A nanobody against an Acidithiobacillus transcriptional regulator

The target is a transcriptional regulator from Acidithiobacillus, or possibly one domain of it: MNLISYLDEFGNSALAQALGVTPSLISQWKTGRRNISPESAIRIERATAGAVTRAELRPDIFGPLGGIRDQGAV

The starting binder is a nanobody (VHH): QVQLVESGGGLVQAGDSLRLSCAASGLTFSTSIMGWFRQAPGREREFVASIRVSRGRTYGTDSVKGRFAISRDNAKNTMYLQMNSLKPEDTAVYYCAAVDLRRPGGIFNYWGQGTQVTVSS

Here is the predicted structure of the unmutated complex.
């Protein structure tokens, strides 16, 4: 599931409680106003039991082409 | 005590169908989200499908869309996964999971022991 679909089904408060963060932070992640750190992406994946994956949240880091393309010719 | 019991797994050939069942007890089924997850050897557990029992709304991962269908029978407190057009890549242990929306936390807290599905080519 993507994060938006998960939150529409399970609620923002539920994930906030599971992560020990504010519902405001969850809302900022949902709207894209705040980037999801790699550490938070792993925590979200764990809290959702894999329903929302780190690769879904941060494809640039954890996706099949992540890190490699962003790092370019390094 | 919440208990989720999967059944219906087995060995089948590619292209075959199977129906998995998950009998739930000790939770309020009607206010639950029920889900199927699977884990192949050497891979991380992955989400397959979920159903919001009260409204019947479903979600499915892209790899199973059009092939798998999730349903429920409220009278039996049972969720089902109809798996059609099975592929060898569907081979995994399938887990039933639940969250009770009446409880705070809103995450899949309850898990079954799993049922093996093996699809041979």
């Amino acid at each position: 599931m993507n994060l938006i679909s998960y939150l529409d089904e399970f609620g923002n408060s539920a994930l906030a409680q599971a992560l020990g963060v504010t519902p405001s932070l969850i809302s900022q992640w949902k709207t894209g106003r705040r980037n999801i750190s790699p550490e938070s992406a792993i925590r979200i994946e764990r809290a959702t039991a894999g329903a929302v994956t780190r690769a879904e949240l941060r494809p640039d880091i954890f996706g099949p082409l992540g890190g490699i393309r962003d790092q370019g010719a390094v | 005590q919440v208990q989720l019991v999967e059944s219906g797994g087995g060995l089948v050939q590619a292209g075959d169908s199977l129906r998995l069942s998950c009998a739930a007890s000790g939770l309020t089924f009607s206010t639950s989200i029920m889900g199927w997850f699977r884990q192949a050897p050497g891979r991380e557990r992955e989400f397959v499908a979920s159903i919001r029992v009260s409204r019947g709304r479903t979600y499915g991962t892209d790899s199973v869309k059009g092939r798998f269908a999730i349903s429920r029978d409220n009278a039996k407190n049972t969720m089902y996964l109809q798996m059609n057009s099975l592929k060898p890549e569907d081979t995994a242990v399938y887990y039933c999971a639940a969250v009770d929306l009446r409880r705070p936390g809103g995450i899949f807290n309850y898990w079954g022991q799993g049922t093996q599905v093996t699809v041979s080519s």

Residues are numbered sequentially along each chain, not by an antibody scheme. All structures and binding effects described here come from computational prediction, not from measurement.

The site on the target combines a helical stretch bearing E9, F10, Q17 and A18 with the N-terminal M1 and a loop containing A49 and A51. In the starting model, the nanobody's CDR2 faces target E9, its CDR1 touches E9 and F10, and its CDR3 runs from F10 to A18. The binder's framework takes part too, with F37, F47 and W111 covering the target's loop alanines. Each variant is built on the current lead, initially the starting design, and compared with it.

The first variant is Y59I, in CDR2, where the tyrosine rests against target M1, S5 and E9. This change is predicted to be deleterious, and the starting design remains the lead. No reliable bound arrangement emerges, so new contacts cannot be assigned. Isoleucine is shorter than tyrosine, and in this setting it may fail to replace the surface that the ring covered.

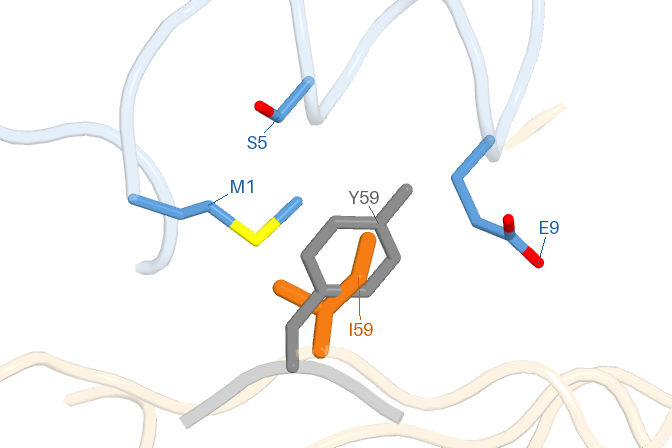
Y59I beside target M1, S5 and E9, with the old side chain in gray, the new one in orange and target residues in blue. These views use one predicted model apiece and draw its polar contacts as dashes; the text follows the consensus of the predictions, so the two can differ.

Y59L replaces the same tyrosine, with its contacts to target M1, S5 and E9, by leucine. The variant is predicted to bind more weakly and is set aside. Its position on the target is also uncertain. Leucine branches farther from the backbone than isoleucine, but neither shape seems to make up for the ring when nothing else changes.

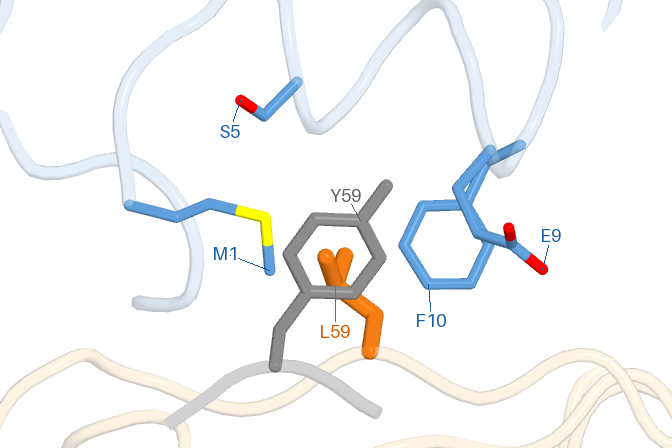
Y59L with target M1, S5, E9 and F10.

The next variant combines Y59I with V99I in CDR3. The tyrosine touches target M1, S5 and E9, while the valine lies against target F10. The pair is predicted to be strongly beneficial and becomes the current lead. Binder I59 now contacts target M1, E9 and F10, and I99 keeps the contact with F10. Elsewhere, framework R45 settles against target A49 and hydrogen bonds to its backbone. Binder I33 loses contact with target E9, and the backbone of binder G105 loses a hydrogen bond to target Q17.

The two isoleucines probably enclose the target's F10 ring more snugly, with a small shift of the whole interface. Since Y59I alone is predicted to be deleterious, V99I makes the difference when I59 is present. What V99I would do on its own is untested.

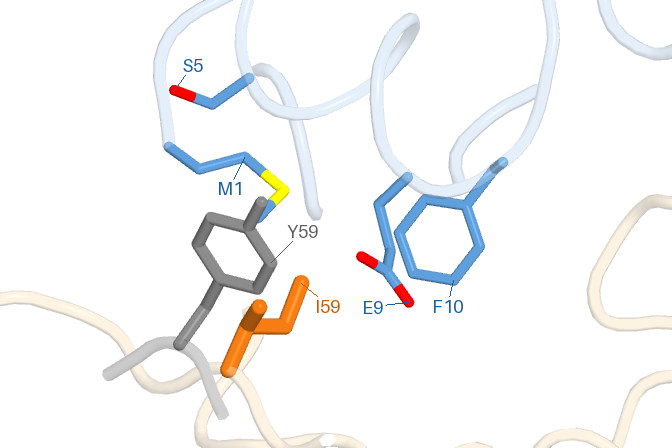
Y59I with target M1, S5, E9 and F10.

G106A adds a methyl group to a CDR3 glycine that only grazes target F10 and A14. Binding is predicted to be weaker, so the glycine stays. The alanine just brushes target A14, and binder G105 regains its backbone hydrogen bond to target Q17. A recovered hydrogen bond thus does not guarantee a better design. The contacts offer no clear explanation, though the loop may need glycine's small size or backbone freedom here.

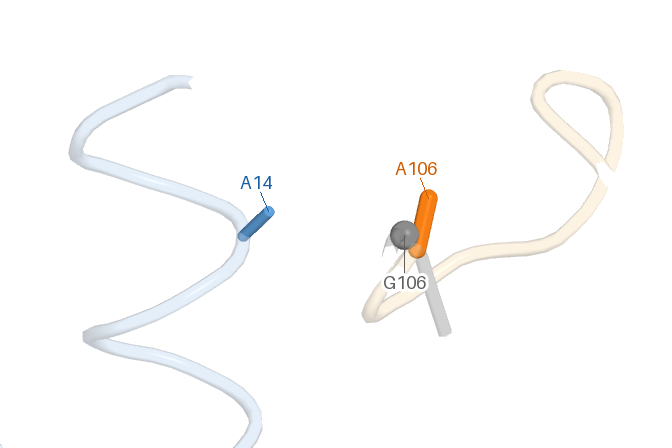
G106A next to target A14.

R55S changes a CDR2 arginine that makes no lasting contact with the target. It is predicted to be beneficial, and S55 joins the current lead. The serine makes no lasting contact either, so the interface does not explain the gain. An indirect effect on loop shape or charge is possible.

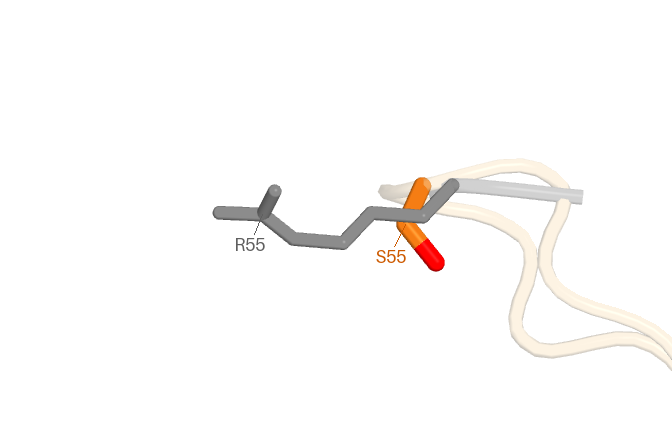
R55S, with no target residue close enough to be drawn.

In CDR3, G105P replaces a glycine that lightly touches target A14 and Q17. This variant is predicted to bind more tightly and takes over as the current lead. The proline packs against target Q17 and A18. Its ring likely supplies a nonpolar surface for the target helix while making the loop less flexible, which can lower the cost of adopting the bound shape.

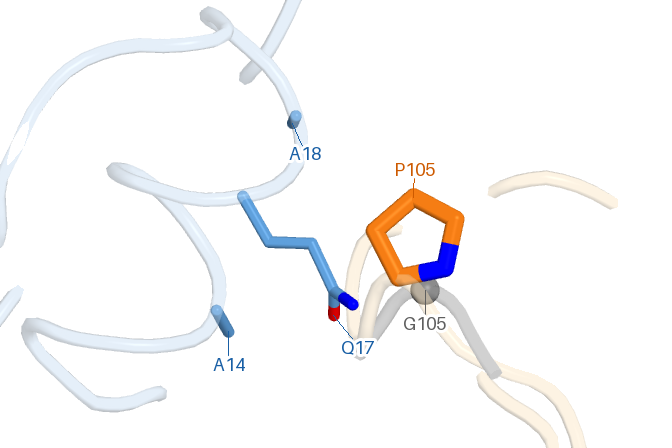
G105P with target A14, Q17 and A18.

R52Y alters a CDR2 arginine that, in the current lead, hydrogen bonds to the backbone of target E9. The change is predicted to be strongly deleterious and is dropped. The model cannot place this variant with confidence. Tyrosine can donate a hydrogen bond, but its rigid ring probably cannot put the donor where the flexible arginine does. It also removes a positive charge near an acidic target residue.

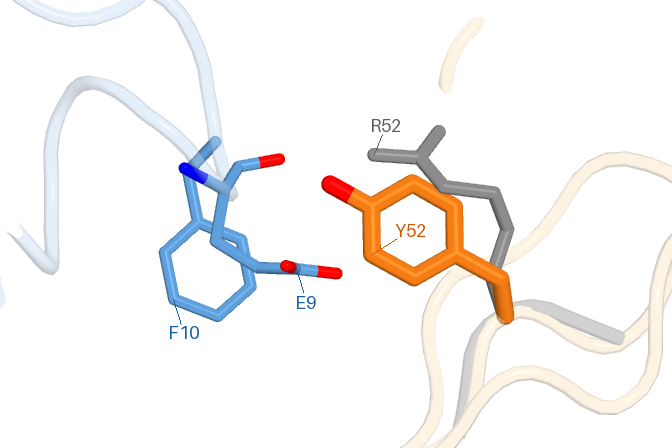
R52Y laid onto the earlier design's pose, with target E9 and F10.

N109S shortens a CDR3 asparagine that has no persistent contact with the target. The change is predicted to be neutral, and the current lead keeps N109. Serine likewise stays clear of the target, which suggests that either small polar residue serves at this position.

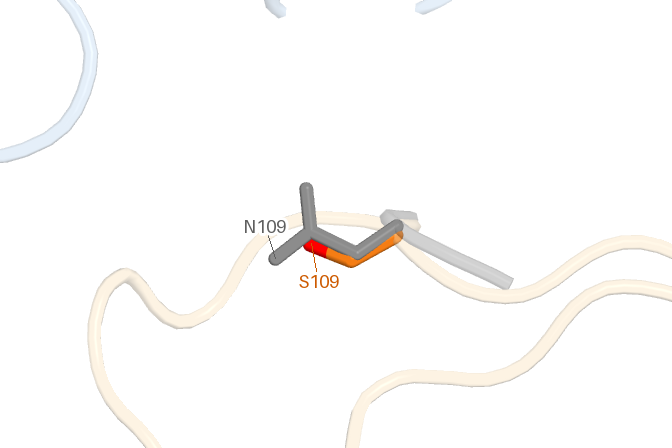
N109S, which has no target residue near enough to show.

R57L and I107V are made together. R57, in CDR2, lies against target E9 and forms a salt bridge with it, while I107, in CDR3, rests on target A18. Much weaker binding is predicted, and neither change is kept. There is no dependable model of the complex. Leucine cannot form the salt bridge, and valine offers less surface to the target alanine, so either change or both could be responsible.

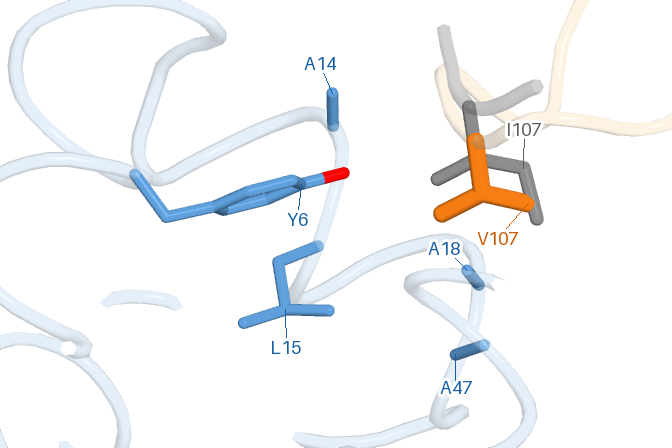
I107V with target Y6, A14, L15, A18 and A47.

Another pair, I33F in CDR1 and F108M in CDR3, replaces residues that both pack against target F10. This variant is predicted to bind far more weakly, leaving the current lead as it is. Its binding mode is unresolved. Although both positions remain hydrophobic, a ring at 33 may crowd the target phenylalanine, and a flexible methionine at 108 may support it less well. The two effects cannot be separated.

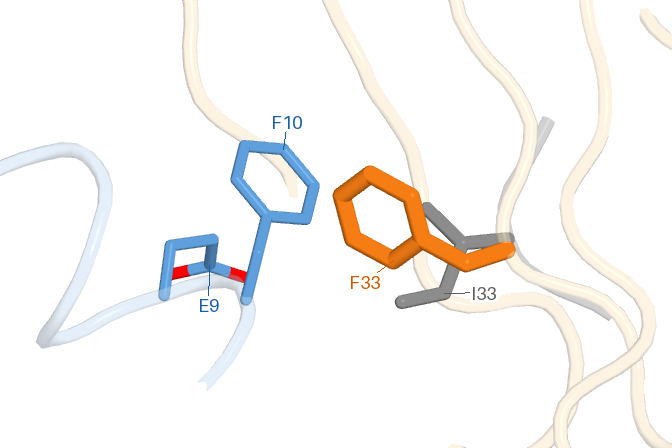
I33F laid onto the earlier design's pose, beside target E9 and F10.

I59Y restores the original tyrosine in CDR2, where the current lead's isoleucine contacts target E9 and F10. The reversion is predicted to be strongly deleterious, so I59 stays. The tyrosine touches target M1 and E9 but not F10. Binder S50 picks up contact with F10, while binder R57 no longer packs against target E9. Isoleucine, disfavored in the starting design, is therefore preferred in this one. A plausible reading is that I59 and I99 fit around target F10 jointly, so the value of one depends on the other.

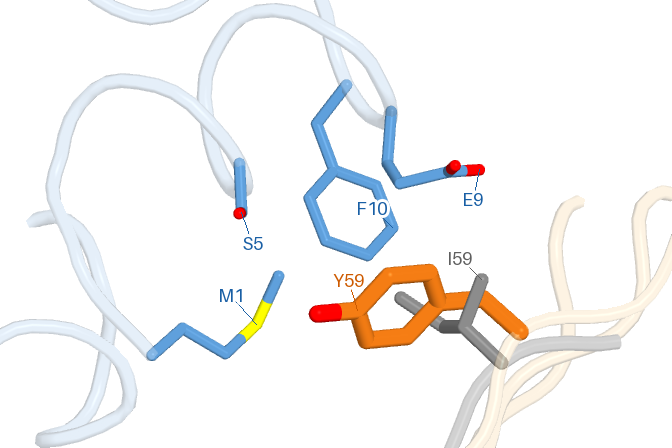
I59Y with target M1, S5, E9 and F10.

G106N and F108Y both add polar groups to CDR3. The glycine skims target F10 and A14, and the phenylalanine presses against F10. Together they are predicted to weaken binding greatly, and both are discarded. No trustworthy placement is found. Asparagine may intrude where even alanine is disfavored, and the tyrosine hydroxyl may be buried without a partner, but this variant cannot say which matters.

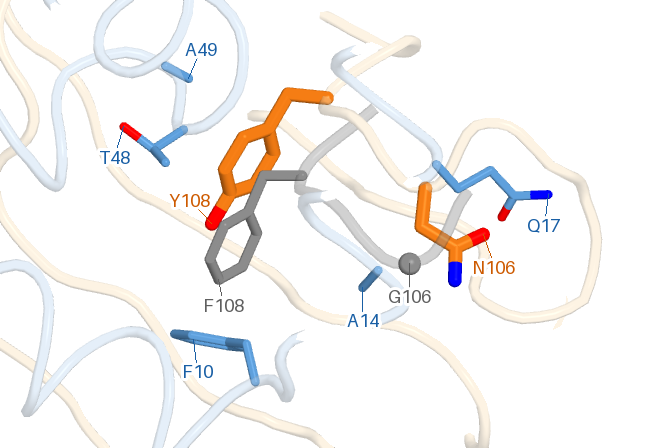
F108Y and G106N with target F10, A14, Q17, T48 and A49.

F108V changes only the CDR3 phenylalanine that contacts target F10. The variant is predicted to bind much more weakly and is not retained. Its orientation on the target is unclear. Because this is a single change, the loss can be assigned to position 108. Valine is hydrophobic but probably too small to fill the space left by the ring.

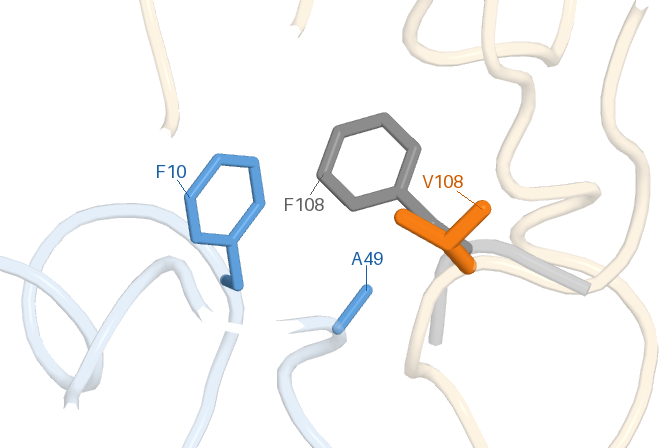
F108V laid onto the earlier design's pose, with target F10 and A49.

I33L is paired with I107R. I33, in CDR1, touches target F10, and I107, in CDR3, touches target A18. The combination is predicted to be highly deleterious, and the current lead keeps both isoleucines. The prediction does not settle on a convincing complex. Arginine brings a long, charged side chain to a nonpolar contact, which is a plausible problem, but leucine's different branching could also disturb the fit against target F10.

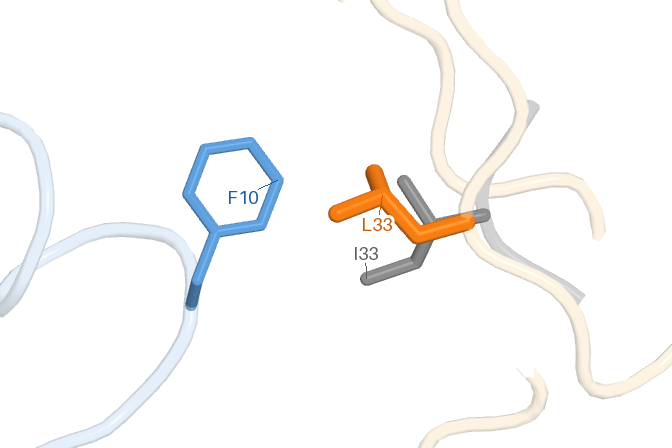
I33L laid onto the earlier design's pose, next to target F10.

R57P and G106L come next. The CDR2 arginine packs and forms a salt bridge with target E9, and the CDR3 glycine makes only glancing contact with target F10 and A14. Binding is predicted to be far weaker, so the current lead is unchanged. This variant also lacks a well-defined position on the target. Proline removes the charge and restricts the backbone, while leucine adds bulk where there may be little room. Neither can be blamed alone.

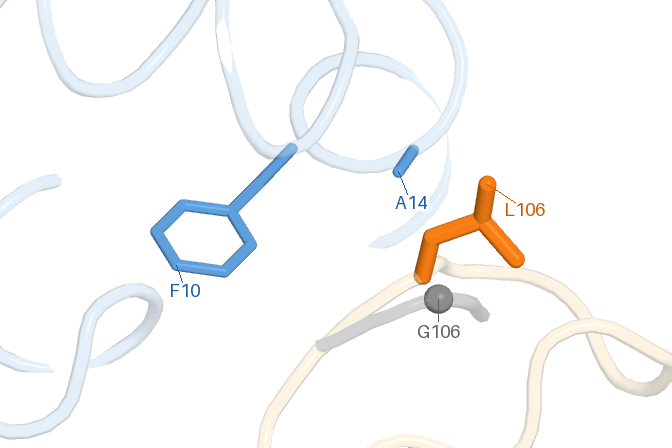
G106L laid onto the earlier design's pose, with target F10 and A14.

F108Q puts a polar amide in place of the CDR3 ring that lies against target F10. This change is predicted to be strongly deleterious and is not carried forward. The model gives no secure bound structure. Glutamine is longer than valine, yet it too lacks a broad, flat nonpolar face, which suggests that position 108 needs both the size and the chemistry of phenylalanine.

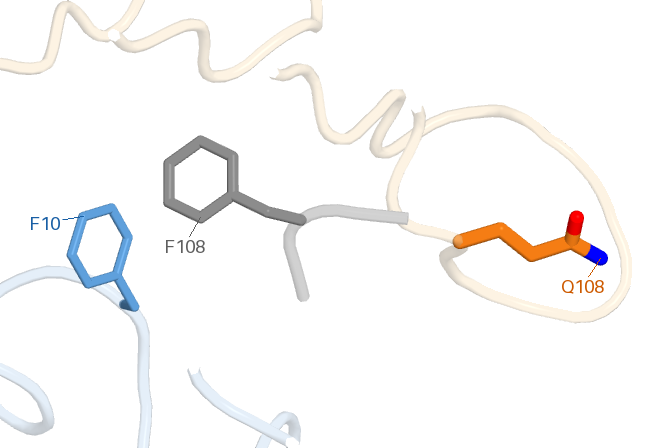
F108Q laid onto the earlier design's pose, beside target F10.

The best design overall carries R55S, Y59I, V99I and G105P. It is predicted to bind far more tightly than the starting nanobody, with a confidently modelled interface. Its sequence is: QVQLVESGGGLVQAGDSLRLSCAASGLTFSTSIMGWFRQAPGREREFVASIRVSSGRTIGTDSVKGRFAISRDNAKNTMYLQMNSLKPEDTAVYYCAAIDLRRPPGIFNYWGQGTQVTVSS

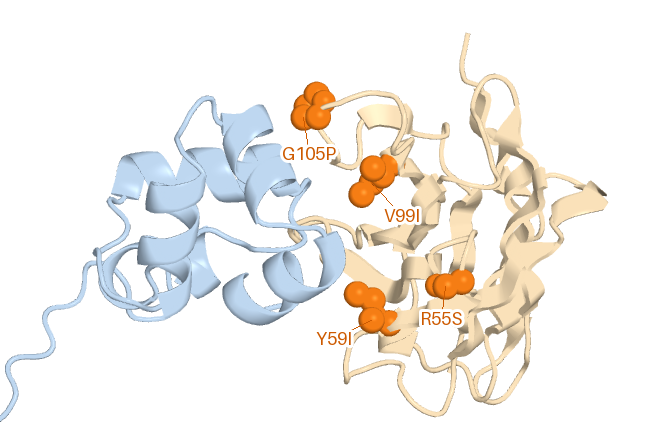
The whole final complex, with the target in pale blue, the binder in pale orange and the side chains that differ from the start as orange spheres.

The predictions favor a binder that surrounds target F10 with closely fitted hydrophobic side chains, here I33, F47, I59, I99 and F108. The clearest support is for phenylalanine at 108 and for isoleucine at 59 in company with I99. At target E9, they favor arginine at 52 for the backbone hydrogen bond and probably at 57 for the salt bridge. Along the target helix, proline at 105 and glycine at 106 are preferred, with nonpolar I107 resting on target A18. The evidence for binder positions 33, 57 and 107 is less direct, because they change only in pairs.

Framework F37, R45, F47 and W111 cover the target's A49 and A51 loop, but their importance is untested, as is the possible repulsion between binder E44 and target E45. Away from the contacts, serine is favored over arginine at 55 and is equivalent to asparagine at 109. The predictions argue against a smaller or polar residue at 108, a side chain at 106, tyrosine at 52, and a return to tyrosine at 59 once the surrounding changes are in place.